Scientist: A tryptophan on a helix stands out in this site. The target is an antibiotic biosynthesis monooxygenase from Neisseriaceae: MVQSSEVFVTAQFRVRPGQEEAMRSLLNKLAEATRTEAGCLSYRYCQSTTEPLCLTSIEHWQDGTAEAAHWKTPHLQEALIALGGLMDGEAEVHRYRPFE

The starting binder is a nanobody, numbered sequentially along its chain: DVQLVESGGGLVNPGGSLRLSCAASGRTFDDQVFGWFRQAPGKEREFVVAIDPDGNTKDAVSLEGRFTISRDNAKNTVYLQINSLRPEDTAVYYCASADDLSIATSGFKELYDYWGQGTLVTVSS

Predicted structure:
């Protein structure tokens, strides 16, 4: 059976209290730019329904090469620097393959 | 190309200390950010500590300051001092570097360009 090359990614992090609107603006711009990347099948940020300061990306990449290229883009690297002032703690990044 | 070679790993008793070395070869040592990462059996590689060319550092908050990074530009060497060793510190320790990396984002392993092959630290139980 041929295994899918697709990669799903979550990046989980917390918003520093009081920075919610700045974070929303930053993440909306980042997601808009990221969706234009070759191999980005979908990309969005979601808020926890029980912990309002907890956020995650939910990402779908054509393959590992496309996801790796994302980390080298100027729009992500600039956003990561800005995130340092808006996050409470560190991000957790997890990668998954389809389980079908 | 940058080559990184870790050394100094071994078996140590709990409560002990250990210093790891990372010898770097290449023309860009002085301009690079260096990081230490570790991978325990069955776990993902995790950030420990990083240092930039100006000497600014970033630590993983969960490690409670027991890990100290330093650099010696004259010797092209980066060090990791590990104090108050615990059995959960057992892992393969990796040195990594990058040319254009902010210290603020140095905890993201995906941003590092060069990796050593690792040195094993085993803390007896």
């Amino acid at each position: 059976m041929v295994q899918s090359s697709e990669v799903f990614v979550t990046a989980q992090f917390r918003v520093r209290p009081g920075q919610e609107e700045a974070m929303r603006s930053l993440l909306n711009k980042l997601a808009e730019a990221t969706r234009t990347e070759a191999g980005c099948l979908s990309y969005r940020y979601c808020q926890s329904t029980t912990e309002p300061l907890c956020l995650t990306s939910i990402e779908h990449w054509q393959d590992g090469t496309a996801e790796a290229a994302h980390w080298k883009t100027p729009h992500l690297q600039e956003a990561l620097i800005a995130l340092g002032g808006l996050m409470d703690g560190e991000a957790e990044v997890h990668r998954y393959r389809p389980f079908e | 190309d940058v080559q990184l070679v870790e050394s100094g790993g071994g078996l140590v008793n709990p409560g002990g200390s250990l210093r790891l070395s990372c010898a770097a070869s290449g023309r860009t040592f002085d301009d690079q950010v260096f990081g230490w990462f570790r991978q325990a059996p069955g776990k993902e590689r995790e950030f420990v500590v990083a240092i930039d060319p100006d000497g600014n550092t970033k630590d993983a908050v969960s490690l409670e300051g027991r890990f100290t990074i330093s650099r010696d530009n004259a010797k092209n060497t980066v060090y990791l001092q590990i104090n108050s060793l615990r059995p959960e510190d057992t892992a393969v320790y990796y040195c990594a570097s990058a040319d254009d990396l902010s210290i603020a984002t140095s905890g993201f392993k995906e941003l590092y360009d060069y990796w050593g092959q690792g040195t094993l630290v085993t803390v007896s139980s």

How do they meet?

Colleague: Structures and outcomes here are computed, with each change judged by how a model rates the interface. The binder's CDR3 loop lies against the target's helical residues Trp71, Lys72, Leu80 and Ile81, reaching Ala91 on a loop and Arg95 on a strand. The best design so far is our reference.

Scientist: What does the binder substitution E110M do?

Colleague: It comes out far behind in the prediction. Glu110 packs against the target's Trp71 and Arg95, forming a salt bridge with the arginine. Methionine has no reliable placement to inspect, but losing the charge pair is a likely cause.

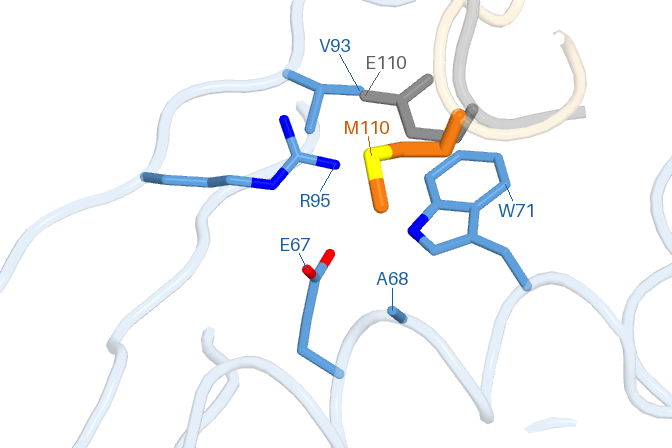
E110M near target Trp71 and Arg95, with the old side chain gray, the new orange and target residues blue. Throughout, dashed lines are the polar contacts of just the one model drawn; some don't hold up in repeat predictions, and the text doesn't count them.

Scientist: And K58R, T105F and L111I together?

Colleague: They are expected to hurt. Thr105 rests on the target's Leu80 and Ile81, whereas Phe105 finds no lasting contact. Ile111 keeps leucine's contact with Trp71, and Arg58 in CDR2 only grazes the target. The lost helix packing may matter, though no substitution is isolated.

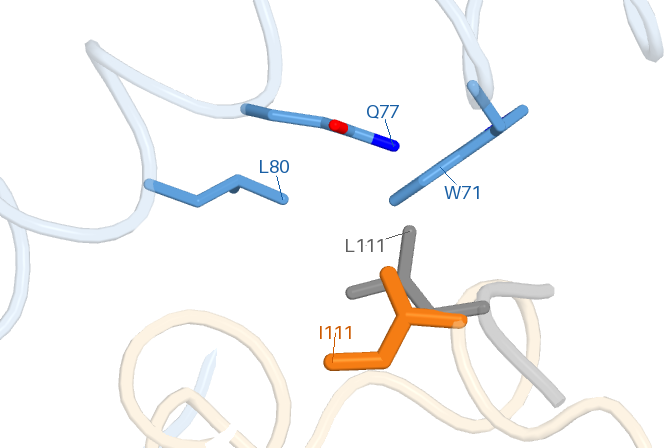
L111I beside target Trp71, Gln77 and Leu80.

Scientist: What about F108Y?

Colleague: This comes out ahead and becomes the reference. Phe108 touches the target's Trp71, Leu80 and Ala91, while tyrosine keeps the first two. Its ring still suits that hydrophobic surface, but the contacts don't explain why a hydroxyl helps.

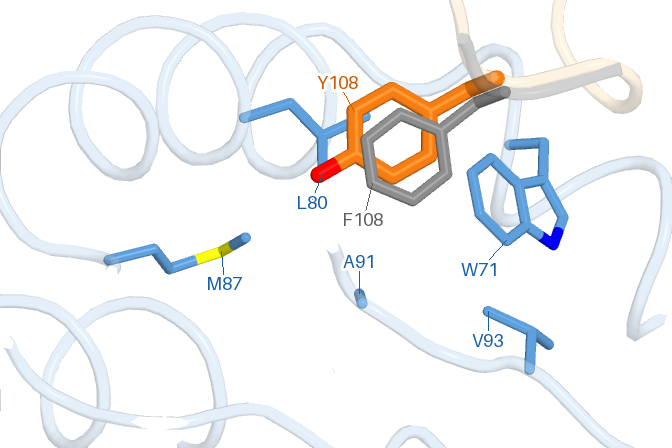
F108Y among target Trp71, Leu80 and Ala91.

Scientist: The next step combines Y108H, L111G and D113G.

Colleague: The prediction puts it far behind, with no dependable pose. It shrinks the ring at 108, removes Leu111's packing on the target's Trp71 and Gln77, and removes Asp113's salt bridge to Lys72. Any of these could contribute.

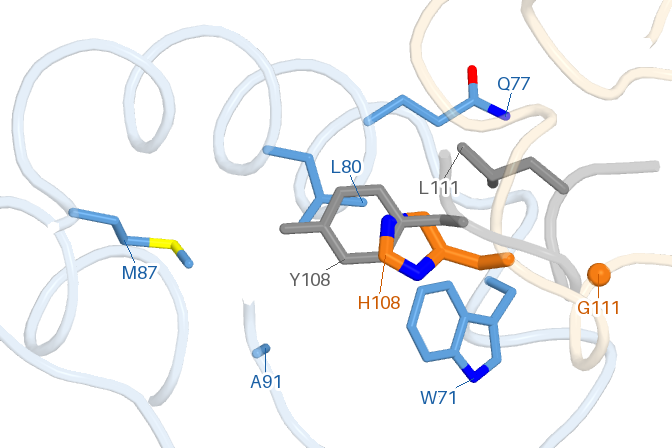
Y108H and L111G near target Trp71, Gln77 and Leu80.

Scientist: Does A104S matter?

Colleague: The prediction is essentially unchanged, so the reference stays. Ala104 has no stable contact, and serine merely brushes the target's Ile81, suggesting a peripheral position.

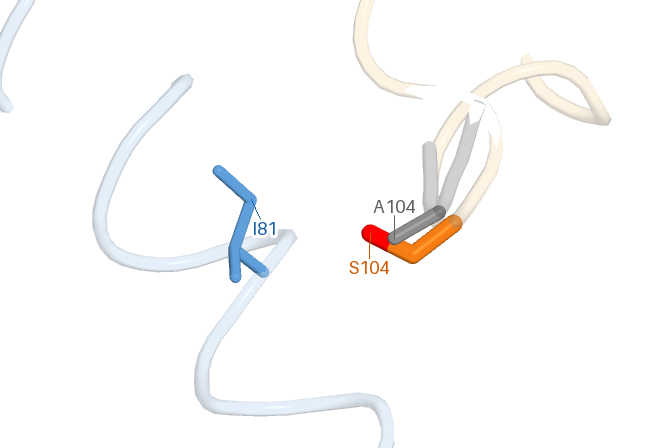
A104S beside target Ile81.

Scientist: How does Y108W fare?

Colleague: It is expected to hurt. Tryptophan retains the target's Trp71 and Leu80 and adds Ala91. The binder's Ile103 reaches Ile81, but Thr105 leaves both Leu80 and Ile81, so the larger ring may displace its neighbours.

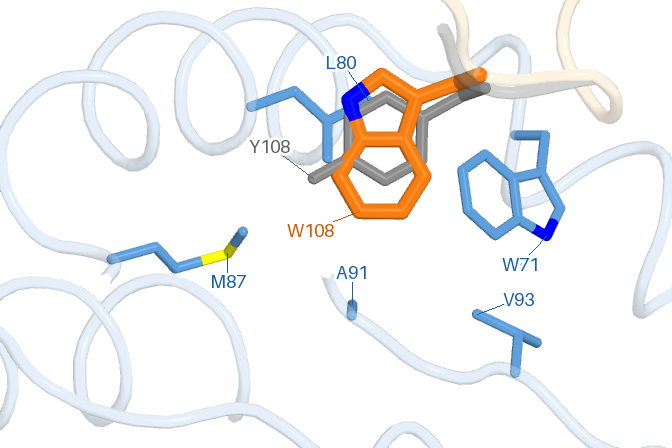
Y108W among target Trp71, Leu80 and Ala91.

Scientist: And G107P?

Colleague: Proline comes out behind. It packs on the target's Glu90, where glycine has no steady contact. The binder's Ser102 and Tyr108 gain hydrogen bonds to Gln77 and the Ala91 backbone, and Ile103 meets Ile81. Yet Thr105 again loses its packing, perhaps because proline's constrained backbone reshapes the loop.

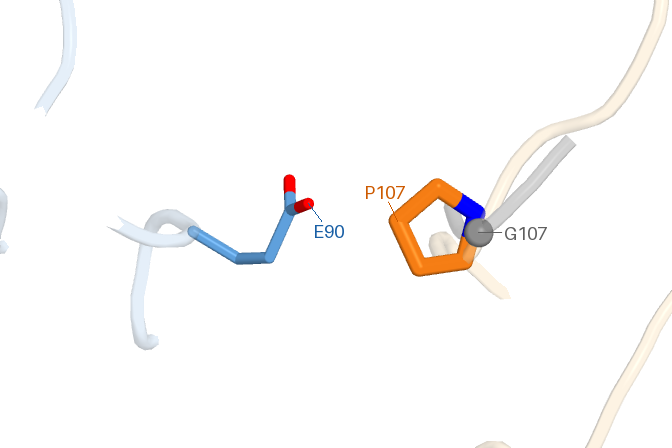
G107P beside target Glu90.

Scientist: What happens with E110V, L111M and D113M?

Colleague: They are expected to hurt badly, and the model cannot settle on a pose. Leu111's packing may change, and hydrophobic side chains replace the acids paired with the target's Arg95 and Lys72, plausibly leaving those charges unpartnered.

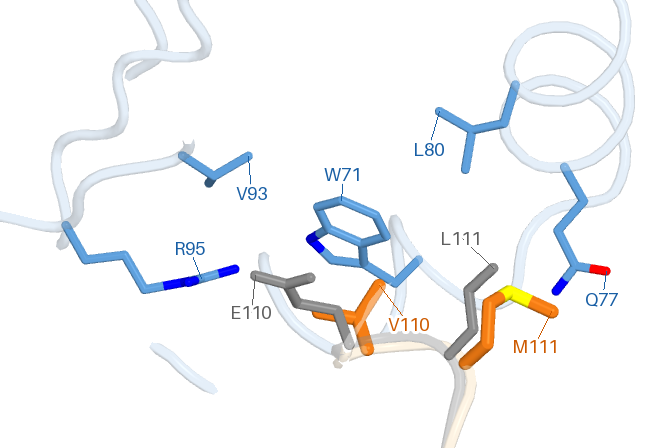
E110V and L111M overlaid on the reference pose near target Trp71, Gln77 and Arg95.

Scientist: Consider D54G, S102D and T105I.

Colleague: That set falls behind in the prediction. Position 54 in CDR2 has no steady contact either way, and Asp102 skims the target's Ile81 as serine does. Ile105 loses threonine's hold on Leu80 and Ile81, which the binder's Ile103 takes over, suggesting a shifted loop.

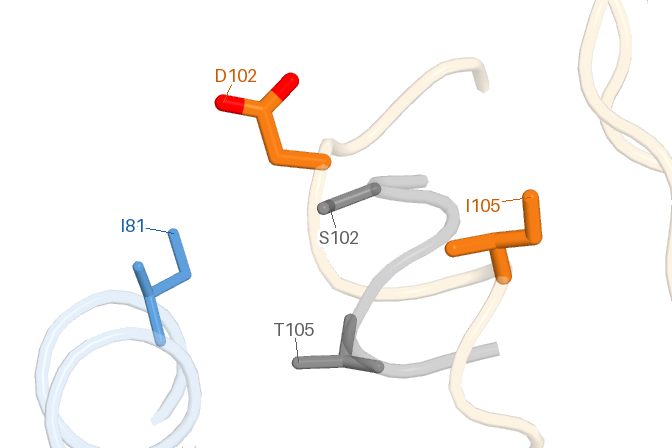
T105I and S102D near target Ile81, with the old binder overlaid on the new pose.

Scientist: What of Y108F, L111N and D113A?

Colleague: This step comes out far behind. Phe108 keeps the target's Trp71 and Leu80, but Asn111 trades leucine's packing for a hydrogen bond to Gln77, and Ala113 loses the Lys72 salt bridge. A new hydrogen bond from the binder's Glu44 to His94 apparently cannot compensate.

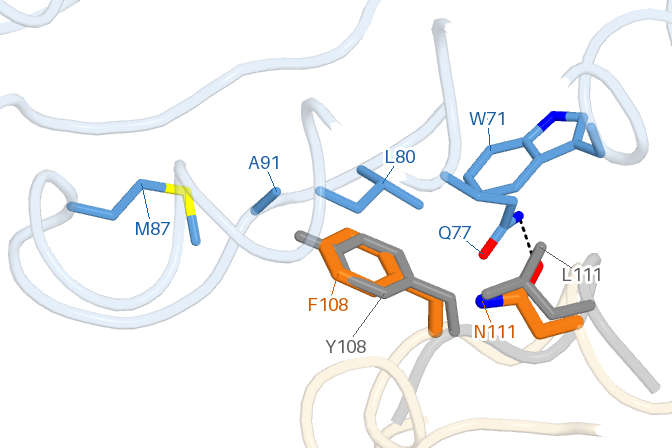
Y108F and L111N near target Trp71, Gln77 and Leu80.

Scientist: And Y108S, K109N and D113H?

Colleague: The prediction drops far behind and gives no trustworthy pose. Replacing Lys109 removes a positive charge near the target's Arg95, which might ease repulsion. However, the ring against Trp71 and the acid facing Lys72 disappear too.

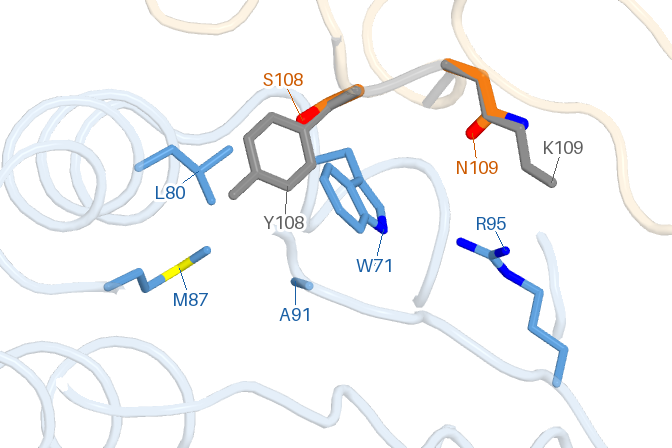
Y108S and K109N overlaid on the reference pose near target Trp71, Leu80 and Arg95.

Scientist: What does G107H do?

Colleague: It comes out about level and is not kept. Histidine adds packing on the target's Glu90, as proline does. There seems to be room for a side chain here, but little reward for that contact.

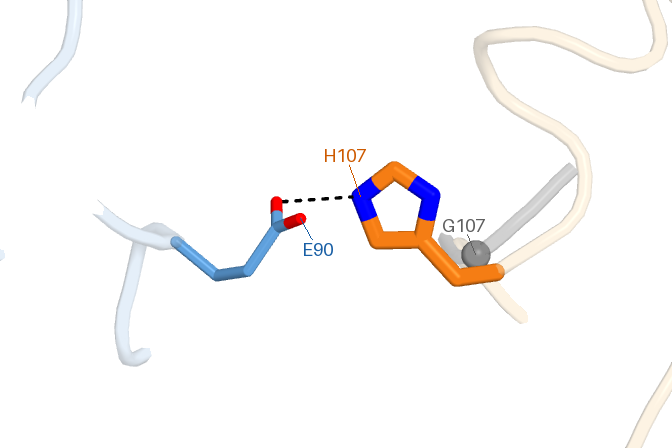
G107H beside target Glu90.

Scientist: How about N56S, I103G and T105D?

Colleague: They are expected to hurt considerably. Position 56 in CDR2 stays off the target, and Gly103 only brushes Ile81. Asp105 just grazes Leu80, and its charge probably suits that hydrophobic patch less than threonine does. Backbone hydrogen bonds appear from the binder's Val61 to Glu90 and Leu111 to Lys72, without rescuing the design.

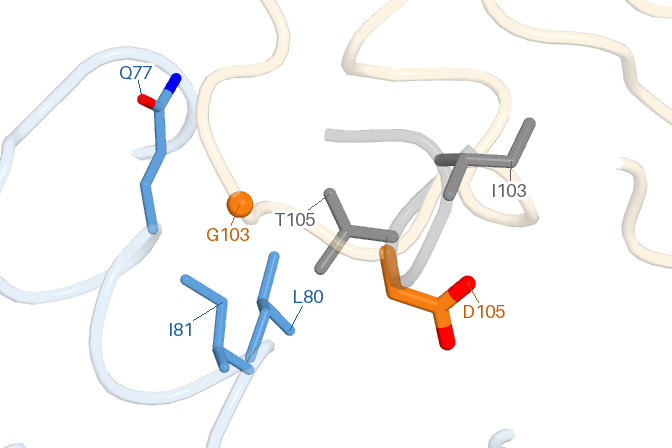
T105D and I103G near target Gln77, Leu80 and Ile81.

Scientist: Take S102D, A104S and T105I together.

Colleague: They come out ahead, and all three enter the reference. Ile105 covers the target's Gln77 as well as Leu80 and Ile81, a surface suited to a branched hydrophobic side chain. Asp102 now packs on Ile81, Ser104 brushes it, and Leu111 gains a backbone hydrogen bond to Lys72. S102D and T105I fall behind alongside D54G, and A104S alone is neutral, so the benefit appears to depend on context.

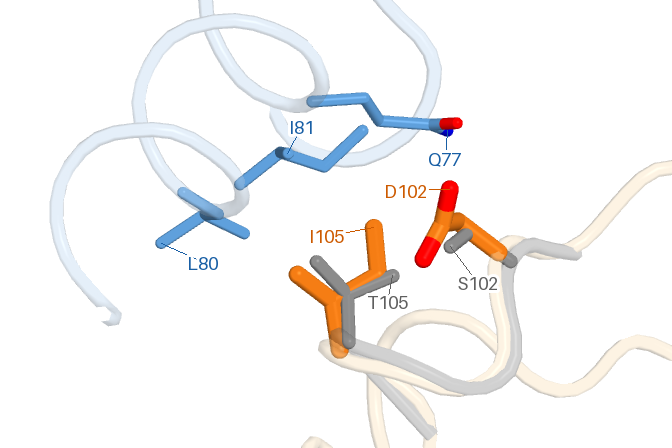
T105I and S102D against target Gln77, Leu80 and Ile81.

Scientist: What about E110D, L111G and Y112H?

Colleague: They land far behind in the prediction, with the pose uncertain. Aspartate keeps the charge but may be too short to reach the target's Arg95 while packing on Trp71. Glycine also removes Leu111's packing, which confounds that reading. Tyr112 has only a glancing contact with Lys72 to lose.

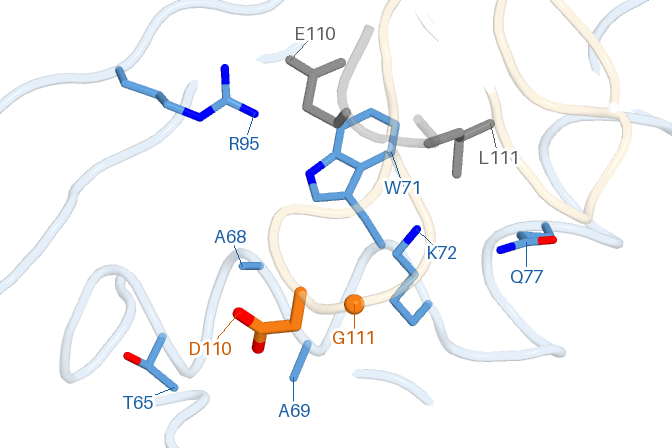
E110D and L111G overlaid on the reference pose near target Trp71, Lys72 and Arg95.

Scientist: And I105W, K109L and E110F?

Colleague: A large setback is expected, and no convincing pose emerges. Lys109 has no steady contact in this reference. Tryptophan may crowd Ile105's place on the helix, and phenylalanine cannot replace Glu110's salt bridge to the target's Arg95.

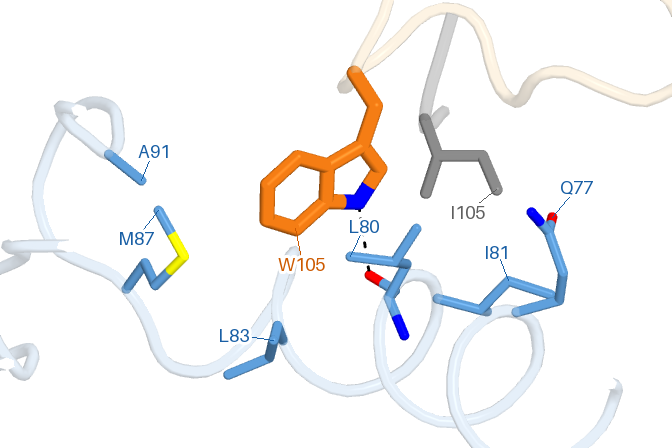
I105W near target Gln77, Leu80 and Ile81.

Scientist: How do S104W, Y108R and Y112P fare?

Colleague: They come out far behind, without a reliable placement. Arginine replaces the ring on the target's Trp71 and Leu80 with a charged chain. At the two lightly touching positions, tryptophan adds bulk and proline restricts the backbone, so the causes cannot be separated.

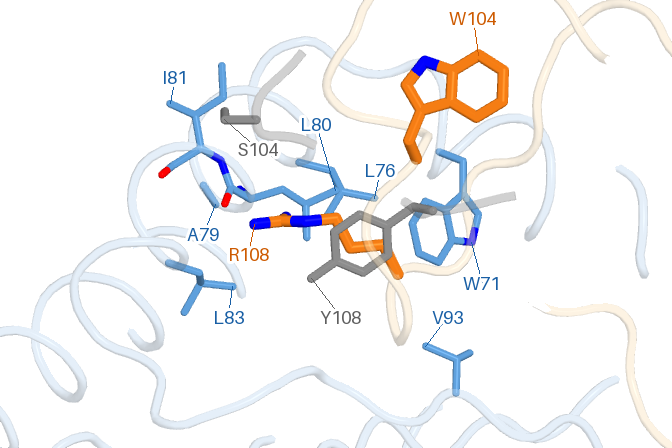
Y108R and S104W overlaid on the reference pose near target Trp71, Leu80 and Ile81.

Scientist: Which design is best overall?

Colleague: The one carrying S102D, A104S, T105I and F108Y. It comes out far ahead of the start, with a confidently predicted interface: DVQLVESGGGLVNPGGSLRLSCAASGRTFDDQVFGWFRQAPGKEREFVVAIDPDGNTKDAVSLEGRFTISRDNAKNTVYLQINSLRPEDTAVYYCASADDLDISISGYKELYDYWGQGTLVTVSS

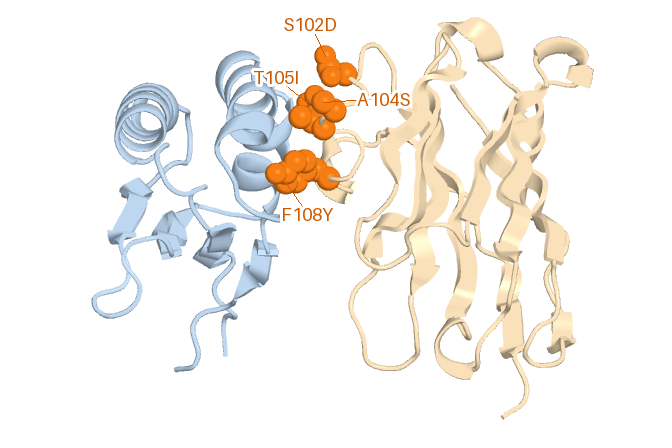
The final complex, with the target pale blue, the binder pale orange and side chains differing from the start as orange spheres.

Scientist: So what does this target want?

Colleague: The predictions favor hydrophobic packing flanked by two salt bridges. At binder position 108, tyrosine against Trp71 and Leu80 does better than phenylalanine or tryptophan. Leu111 covers Trp71 and Gln77, while Ile105, accompanied by Asp102 and Ser104, covers Gln77, Leu80 and Ile81. Glu110 supplies a long acid for Arg95, and Asp113 an acid for Lys72, although Leu111 and Asp113 are only changed in combinations.

The predictions disfavor removing those acids, shrinking the packing side chains, proline at 107, and combinations that put a charge or a large ring at 105. New peripheral contacts do not appear to make up for pulling position 105 off the helix.